Designing a nanobody against a bacterial receiver domain

A mostly greasy protein surface with acidic residues at its edges poses a particular chemical problem. Burying nonpolar side chains is favorable if the shapes fit, but any charge buried along with them loses its water and needs a partner in return. The target here, a response regulator receiver domain-containing protein from Stappiaceae, offered such a surface, and the binder was a nanobody of 118 residues. Every structure and effect described below was predicted, and none rests on a binding measurement.

Target sequence: MQVYIIEDDMAVSDALSVLLEELGHQTVCFDDGEAFLDAARPGAGDMVIVDLGLPGIGGEEVVRQLESEQNPARFIVISGRSRTMIDRSLPVSRDDIVVLRKPLSLPSLVAHLN

Starting nanobody: QVQLQESGGGLVQAGGSLRLSCAASGSITSSNAMGWYRQAPGKEREFVAAILNADLLLYADSVKGRFTISRDNAKNTVYLQMNSLKPEDTAVYYCAVLVRSGGGYSYWGQGTQVTVSS

Backbone model:
Amino acid sequence: MQVYIIEDDMAVSDALSVLLEELGHQTVCFDDGEAFLDAARPGAGDMVIVDLGLPGIGGEEVVRQLESEQNPARFIVISGRSRTMIDRSLPVSRDDIVVLRKPLSLPSLVAHLN
Amino acid sequence: QVQLQESGGGLVQAGGSLRLSCAASGSITSSNAMGWYRQAPGKEREFVAAILNADLLLYADSVKGRFTISRDNAKNTVYLQMNSLKPEDTAVYYCAVLVRSGGGYSYWGQGTQVTVSS
């Protein structure tokens, strides 16, 4: 599947990109939310993996803007915050958002790429 | 520039074990993922394993449970512990470093031969 990776830690985004491509996915990486929102047009069946701790526009705002556009892509949100704090910061109208806490594990992430 | 030197290959009987090492030098840090690929005669190169850290690692299905990848960041060295070896594991094993700065390119070693006899 097509996977968009919004992560400012280049070591993490590079590893995810290569590992997911070895699993048969296609990946595009962005190191900030502004660049992603400016250039990417995710579609139905695509996955957006977004770190909430981005510099500049936070990952919550990335999710909110795509929801306001009724973008059909699914989300995996990555954060070091508690699940309760994450749920309060995300759009309440989306019940299909997957939340993964740091430290990120590849098996946990891959379980949602189907 | 990154230079990779594999070692630890050889001839081993089926069911045996080998440990491959790959030392990296040059412009590399603990932030670069490292991995192993293999190529058997007449076949395309295939993925074996890769690691950034203990939580971000991946194995090919054919080696899960038998092979373990690890790294020593102080030595910029990645290891592949290969247990329960099978004749199908016979190949040249290549170390790779995943470097995406400015282009997403990987660097490759010269390869080390692993031969598993039945």
């Amino acid at each position: 599947m097509q996977v968009y990776i919004i992560e400012d830690d280049m070591a993490v985004s590079d590893a995810l990109s290569v590992l997911l491509e070895e699993l048969g996915h296609q990946t595009v990486c962005f190191d900030d939310g502004e660049a992603f929102l400016d250039a990417a047009r995710p579609g139905a069946g695509d996955m957006v993996i977004v770190d909430l701790g981005l510099p500049g526009i936070g990952g919550e705002e990335v999710v909110r803007q795509l929801e306001s556009e009724q973008n059909p892509a699914r989300f995996i949100v990555i954060s070091g915050r508690s699940r309760t704090m994450i749920d309060r910061s995300l759009p309440v109208s989306r019940d299909d958002i997957v939340v993964l806490r740091k430290p990120l594990s590849l098996p946990s992430l891959v379980a949602h790429l189907n | 520039q990154v230079q990779l030197q594999e070692s630890g290959g050889g001839l081993v009987q089926a069911g045996g074990s080998l440990r491959l090492s790959c030392a990296a030098s040059g412009s590399i840090t603990s932030s670069n993922a490292m991995g192993w690929y293999r190529q058997a005669p007449g076949k395309e190169r295939e993925f074996v394993a890769a690691i950034l850290n203990a939580d971000l690692l991946l194995y090919a299905d054919s080696v899960k449970g038998r092979f373990t990848i690890s790294r020593d960041n102080a030595k910029n060295t990645v290891y592949l512990q290969m247990n329960s070896l099978k004749p199908e594991d016979t190949a040249v094993y290549y170390c790779a470093v995943l470097v995406r700065s400015g282009g997403g390119y990987s660097y490759w070693g010269q390869g080390t031969q692993v031969t598993v006899s039945s």

Numbering is sequential along each chain and follows no antibody convention. The site comprised a target helix spanning Ala11 to Leu23 and a neighboring stretch from Pro103 to Pro107. The nanobody's second binding loop, CDR2, laid Leu52, Leu56 and Leu58 across the nonpolar part, while its Asp55 made a backbone-to-backbone hydrogen bond with target Leu106. From CDR3, Leu98 and Arg100 reached the helix, and framework residues Tyr37 and Phe47 met target Glu22. Every substitution was made in the nanobody, each time starting from the best design so far.

Trial 1 changed glycine 103 to asparagine, at a CDR3 position with no persistent target contact. The ranking was essentially unchanged, and the glycine stayed. Asn103 also found no partner, and although nanobody Leu56 lost touch with target Leu104, that had no evident cost.

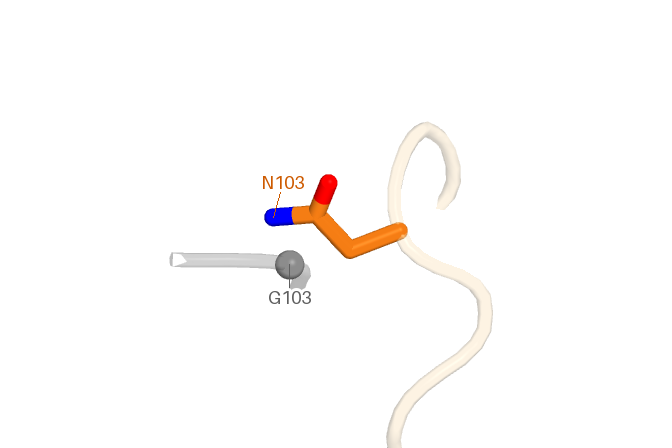
Glycine 103 to asparagine, with the old residue in gray and the new in orange; target residues, blue in these close-ups, are too distant to appear. Each close-up shows one of several predicted models, with close polar atoms joined by dashes; the text follows the consensus of the predictions, so the two can differ.

Trial 2 combined alanine 33 to serine, leucine 52 to phenylalanine and leucine 58 to lysine. Ala33, in CDR1, had grazed target Ala15; Leu52 had rested against Ala11 and Ala15; and Leu58 had lain among Leu19, Leu23 and Leu106. The variant ranked lower and could not be placed reliably on the target. A charged lysine among leucines was a plausible cause, though the three effects could not be separated.

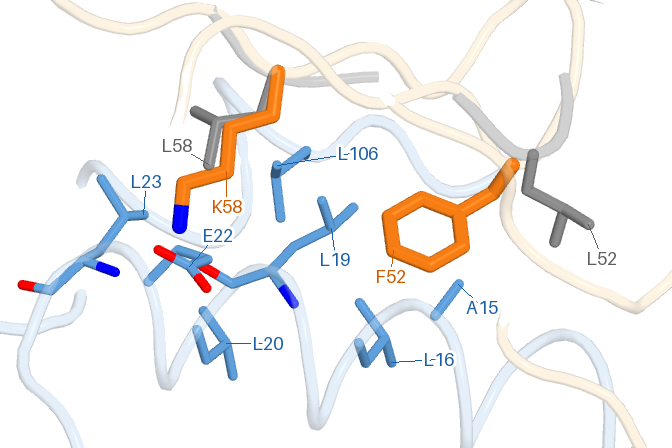
Leucine 58 to lysine and leucine 52 to phenylalanine, superimposed near target Ala15, Leu19, Leu23 and Leu106.

Trial 3 changed arginine 100 to phenylalanine. The arginine had touched target Cys29 and formed a salt bridge with Asp14. Predicted affinity decreased, and the binding pose became uncertain. An aromatic ring can neither balance a carboxylate's charge nor donate a conventional hydrogen bond, so it probably suited this polar edge poorly.

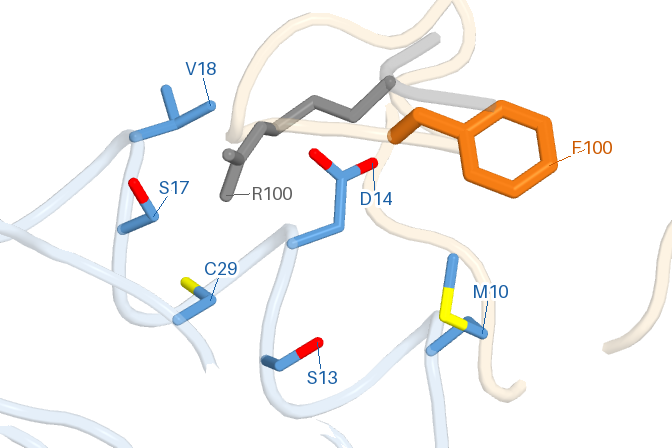
Arginine 100 to phenylalanine, with target Asp14, Ser17, Val18 and Cys29.

Trial 4 brought together serine 31 to lysine, alanine 50 to serine, leucine 98 to isoleucine and arginine 100 to leucine. Ser31 and Ala50 had lightly brushed target Ala11 and Leu19, respectively, while Leu98 had met Val18 and Arg100 had paired with Asp14. The calculation disfavored the set and gave no dependable pose. Losing the arginine again may have mattered, but any of the others could have contributed.

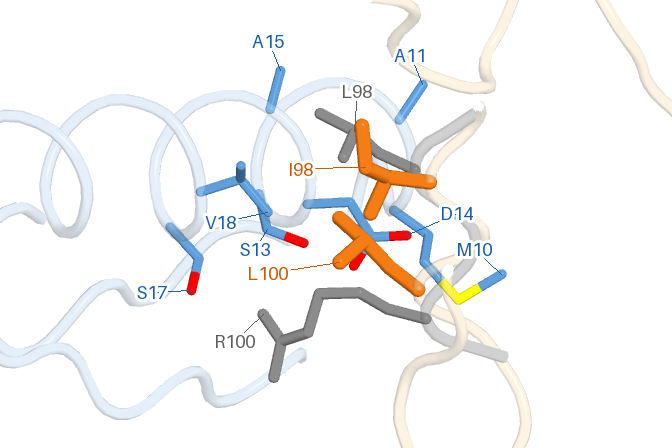
Arginine 100 to leucine and leucine 98 to isoleucine, superimposed near target Asp14, Ala15 and Val18.

In trial 5, the only substitution was leucine 58 to arginine, at the position facing target Leu19, Leu23 and Leu106. This design ranked lower, with no trustworthy placement. Target Glu22 was nearby, but the likely cost of pushing a charged group into a leucine cluster seems to have outweighed any attraction.

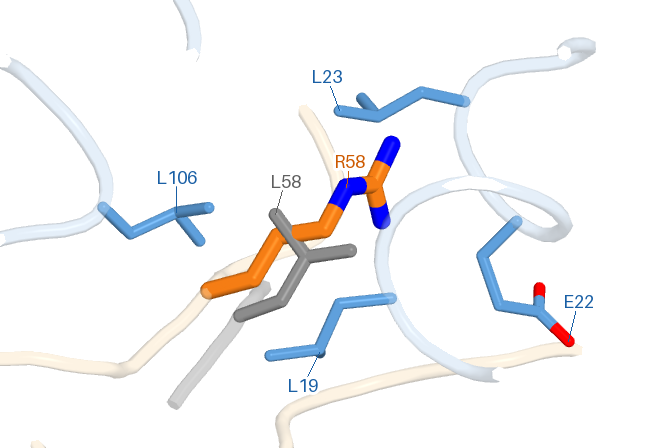
Leucine 58 to arginine, with target Leu19, Glu22, Leu23 and Leu106.

Trial 6 took alanine 33 to tyrosine, where the methyl group had only just reached target Ala15. Predicted affinity fell, and the model settled on no clear complex. Light contact need not mean spare room, and the ring may have been too large to fit against the helix.

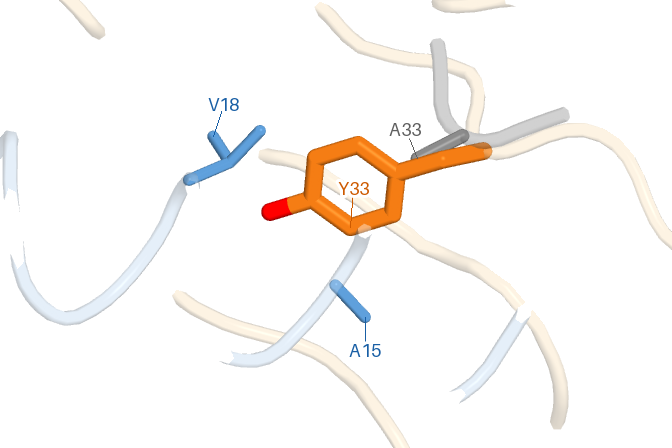
Alanine 33 to tyrosine, with target Ala15 and Val18.

Trial 7 changed alanine 50 to leucine in CDR2, where the alanine had made marginal contact with target Leu19. The variant ranked higher and became the best design so far. Leu50 nestled against both Val18 and Leu19, apparently filling a nonpolar gap. Nanobody Leu52 also shifted from target Ala11 to Val12, and Asp55 gained contact with Ser105. Framework Tyr37 lost its contact and hydrogen bond with Glu22, suggesting that this polar interaction was dispensable.

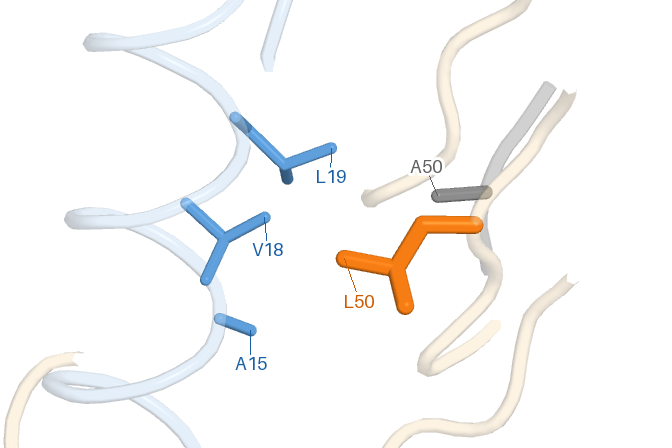
Alanine 50 to leucine, with target Ala15, Val18 and Leu19.

Trial 8 shortened leucine 98 to valine, at a position then touching target Asp14 and Val18. The calculation favored the substitution, and it was carried forward. Val98 kept the same partners, so the contacts did not explain the gain. A more compact side chain with fewer conformations may simply have fitted more comfortably.

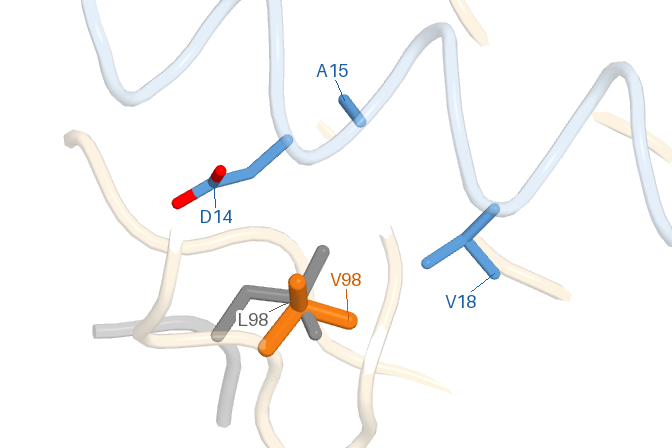
Leucine 98 to valine, with target Asp14, Ala15 and Val18.

Trial 9 changed leucine 50 to aspartate, replacing the side chain that covered target Val18 and Leu19. Predicted affinity dropped sharply, and no reliable pose remained. Aspartate resembles leucine in outline, but here it would probably bury an unpaired negative charge, with target Glu22 close enough to add repulsion.

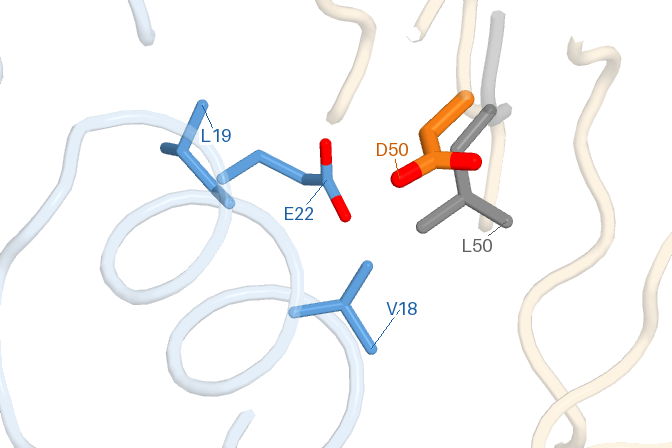
Leucine 50 to aspartate, with target Val18, Leu19 and Glu22.

Trial 10 revisited glycine 103 to asparagine, now alongside Leu50 and Val98. The glycine still had no stable partner. The design ranked about level with the best so far and was not kept. As before, Asn103 stayed clear of the target and nanobody Leu56 lost contact with target Leu104.

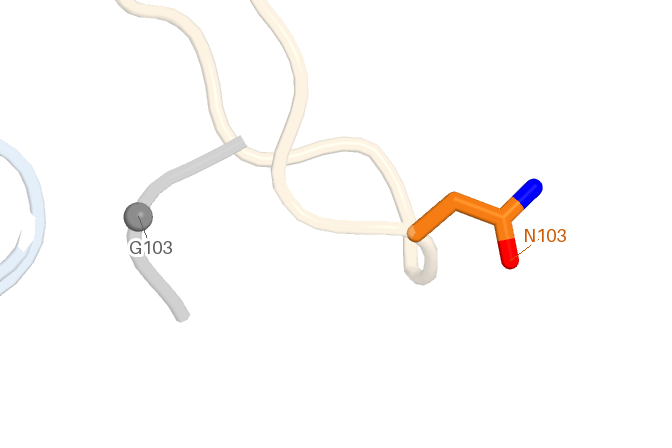
Glycine 103 to asparagine in superimposed designs, with no target residue near enough to draw.

Trial 11 combined serine 31 to tyrosine, leucine 58 to alanine, glycine 103 to alanine and tyrosine 105 to serine. Ser31 had skimmed target Ala11, Leu58 had sat in the leucine cluster, Gly103 had been free, and Tyr105 had leaned on Val18. The variant ranked far lower and lacked a credible pose. Trimming positions 58 and 105 likely removed useful nonpolar surface, although no single substitution could be blamed.

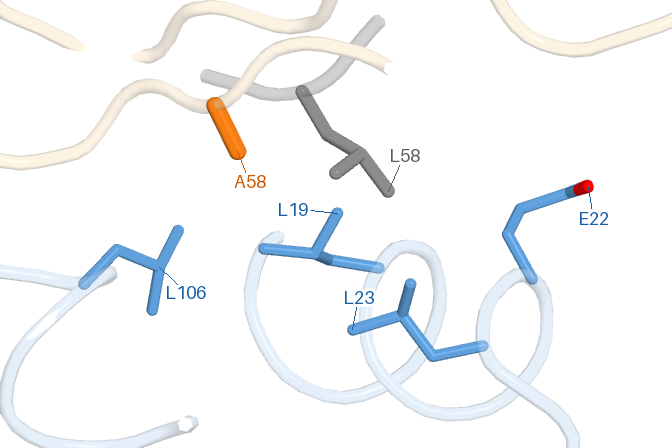
Leucine 58 to alanine, with target Leu19, Glu22, Leu23 and Leu106.

Trial 12 changed leucine 58 to methionine, serine 101 to isoleucine and glycine 103 to tyrosine. Leu58 had contacted the target's leucine cluster, Ser101 had brushed Met10 and Asp14, and Gly103 had no partner. The combination was disfavored by the calculation. Met58 retained the cluster contacts, while Ile101 and Tyr103 made no lasting ones. Nanobody Asp55 lost its backbone hydrogen bond to target Leu106 and moved from Ser105 toward Pro103. That slippage may have cost more than was gained by Arg100 recovering its salt bridge with Asp14.

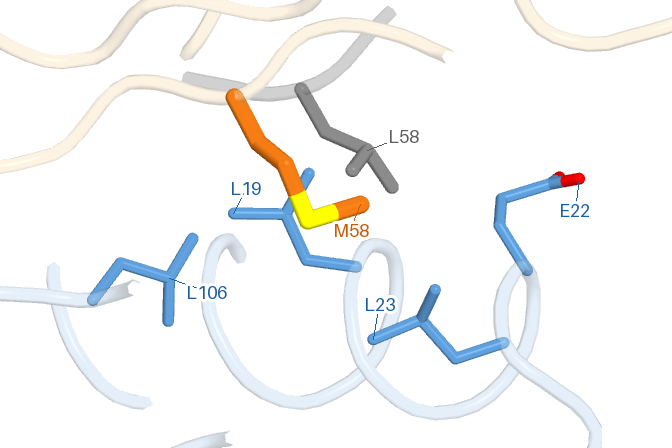
Leucine 58 to methionine, with target Leu19, Glu22, Leu23 and Leu106.

Trial 13 altered CDR3 with valine 99 to glutamine, glycine 102 to arginine and glycine 103 to asparagine. Val99 had grazed target Asp14, and neither glycine had held a contact. Predicted affinity increased, and all three were carried forward. Gln99 still only grazed Asp14, Asn103 remained free, and Arg102 reached target Met10. The added contact or a less flexible loop could have helped. Asn103 alone had twice been neutral, which pointed toward the other two substitutions or a joint effect.

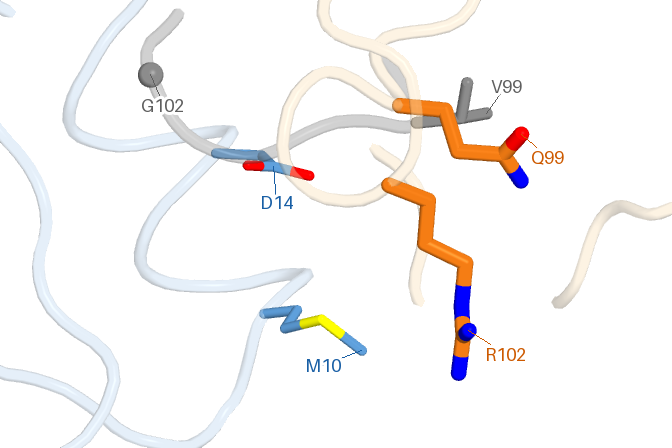
Glycine 102 to arginine and valine 99 to glutamine, superimposed near target Met10 and Asp14.

Trial 14 combined asparagine 32 to leucine, aspartate 55 to tryptophan, leucine 56 to valine and arginine 100 to tyrosine. Asn32 had just reached target Ala11, while Asp55 and Leu56 had held the stretch from Leu104 to Leu106. Arg100 by then touched Val18, made a backbone hydrogen bond to Asp14, hydrogen-bonded to Ser17 and formed a salt bridge with Glu21. The calculation strongly disfavored this variant and could not position it with confidence. Disturbing both edges of the interface at once was a likely reason, with the individual costs unknown.

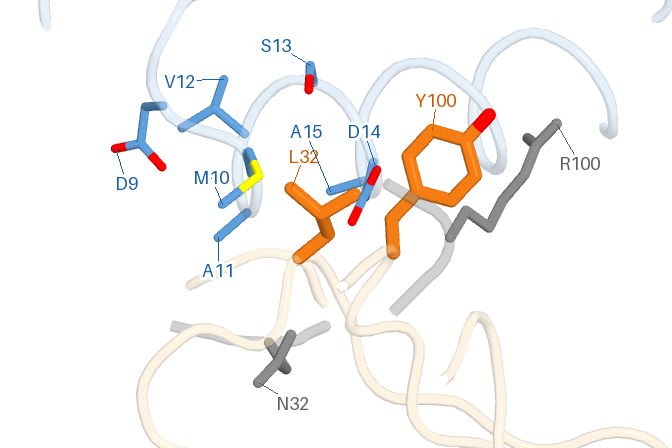
Arginine 100 to tyrosine and asparagine 32 to leucine, superimposed near target Met10, Ala11 and Asp14.

Trial 15 returned leucine 50 to alanine, shortening the side chain facing target Val18 and Leu19. The design ranked much lower, and its pose was no longer well defined. The starting nanobody had managed with alanine, but this result supported the inference that the improved interface depended on leucine filling that space.

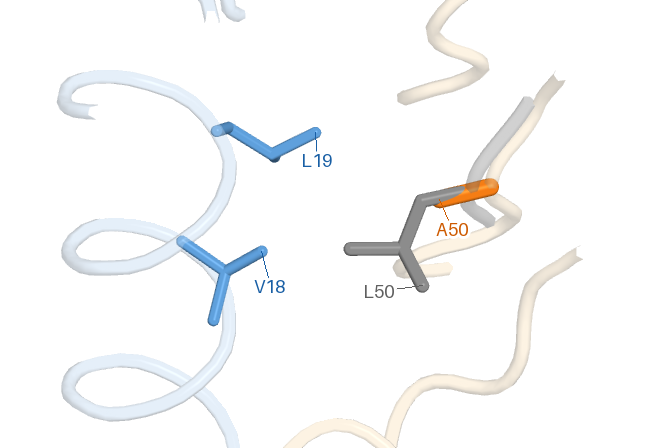
Leucine 50 to alanine, superimposed near target Val18 and Leu19.

Trial 16 changed serine 31 to methionine, leucine 58 to isoleucine and valine 98 to isoleucine. Ser31 had lain at the fringe of target Ala11, Leu58 in the leucine cluster, and Val98 against Asp14 and Val18. Predicted affinity decreased greatly, and no convincing complex emerged. Isoleucine branches nearer the backbone than leucine and is larger than valine, so shape may have mattered at either site, though Met31 could not be excluded.

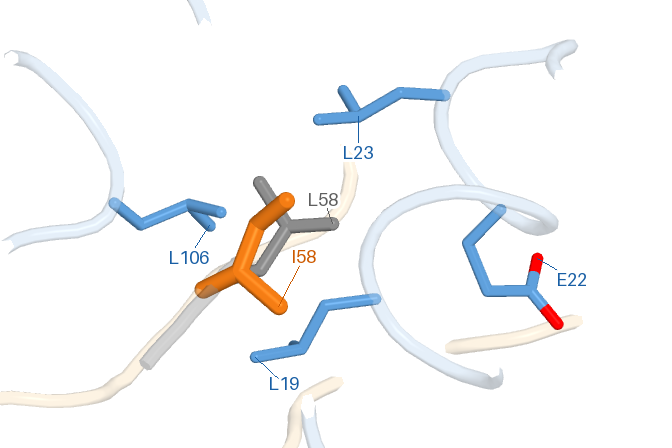
Leucine 58 to isoleucine, superimposed near target Leu19, Glu22, Leu23 and Leu106.

Trial 17 changed leucine 52 to tyrosine, where leucine had rested on target Val12 and Ala15. The calculation showed no real preference, so leucine stayed. Tyr52 kept those contacts and added Ala11. The position evidently had room for a ring, but the extra contact brought no net benefit.

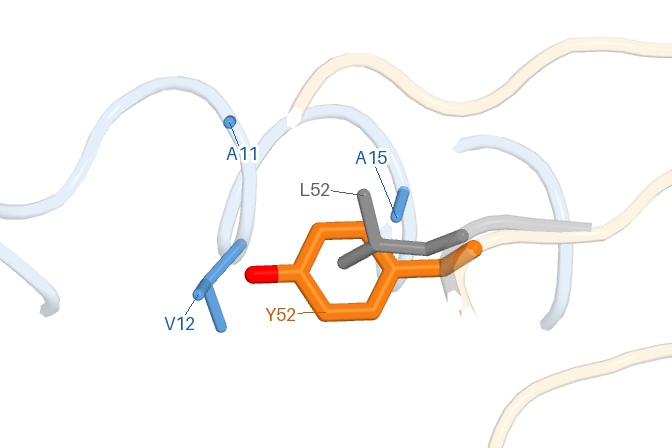
Leucine 52 to tyrosine, with target Ala11, Val12 and Ala15.

Trial 18 took tyrosine 59 to histidine, at a CDR2 position with no steady hold on the target. This variant ranked higher and became the best design so far. His59 made no regular contact either, leaving the gain unexplained. An indirect effect on neighboring Leu58 was conceivable.

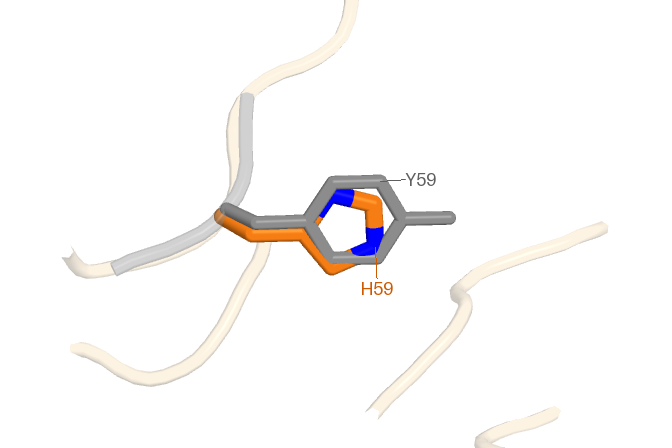
Tyrosine 59 to histidine, with no target residue close enough to be shown.

Trial 19 combined serine 31 to asparagine, aspartate 55 to tyrosine, glycine 104 to glutamate and tyrosine 105 to phenylalanine. Ser31 had brushed target Ala11, and Asp55 had touched Ser105 while bonding through its backbone to Leu106. Nanobody Gly104 and Tyr105 had no persistent contacts at this stage. Predicted affinity rose, and the set was kept. Tyr55 preserved the backbone bond and the Ser105 contact and added target Pro103, while Asn31 stayed marginal and Glu104 and Phe105 stayed free. Aromatic rings often sit well against proline, which offered a plausible explanation, but Tyr55 was never tried alone.

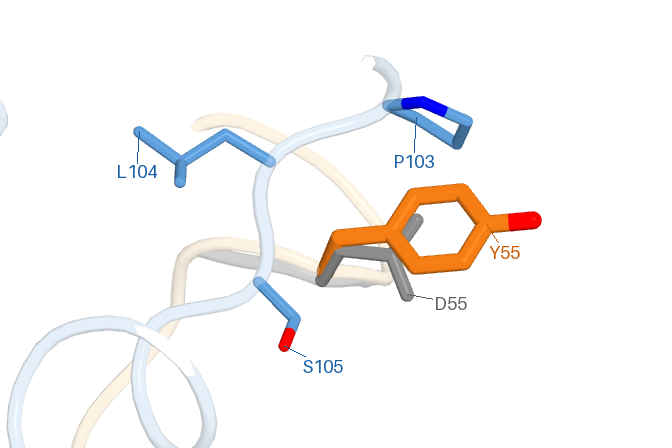
Aspartate 55 to tyrosine, with target Pro103, Leu104 and Ser105.

The design from trial 19 was the best overall, ranking far higher than the start with a confidently predicted interface. It carried Asn31, Leu50, Tyr55, His59, Val98, Gln99, Arg102, Asn103, Glu104 and Phe105.

Final nanobody: QVQLQESGGGLVQAGGSLRLSCAASGSITSNNAMGWYRQAPGKEREFVALILNAYLLLHADSVKGRFTISRDNAKNTVYLQMNSLKPEDTAVYYCAVVQRSRNEFSYWGQGTQVTVSS

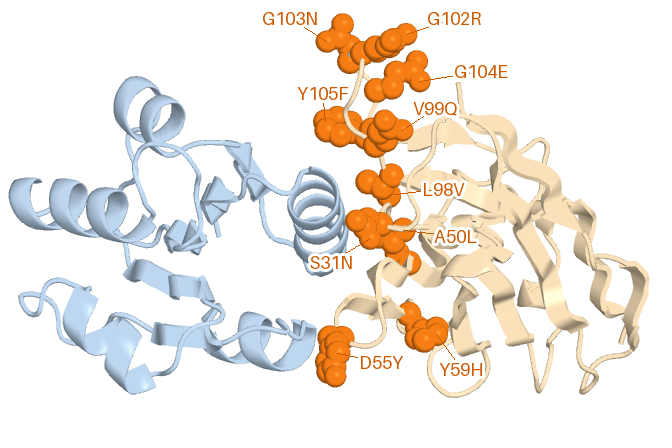
The whole final complex, with the target in pale blue, the nanobody in pale orange and side chains that differ from the start as orange spheres.

For this target, the predictions favor a closely fitted nonpolar center. That means leucine at nanobody position 50 against target Val18 and Leu19, leucine at 58 against Leu19, Leu23 and Leu106, and a compact valine at 98 beside Asp14 and Val18. Position 52, over target Val12 and Ala15, accepts leucine or tyrosine, while position 33 appears best kept small. Framework Phe47 completes this face against target Glu22.

At one edge, the favored designs keep the backbone hydrogen bond from nanobody position 55 to target Leu106, with Leu56 alongside and, more tentatively, Tyr55 against Pro103. At the other, they keep Arg100 near the target's acidic residues, although its partners varied and only its backbone hydrogen bond to Asp14 persisted in the final model. The predictions argue against charge at positions 50 and 58, shrinking Leu50, a bulky ring at 33, and exchanging Arg100 for a hydrophobic side chain.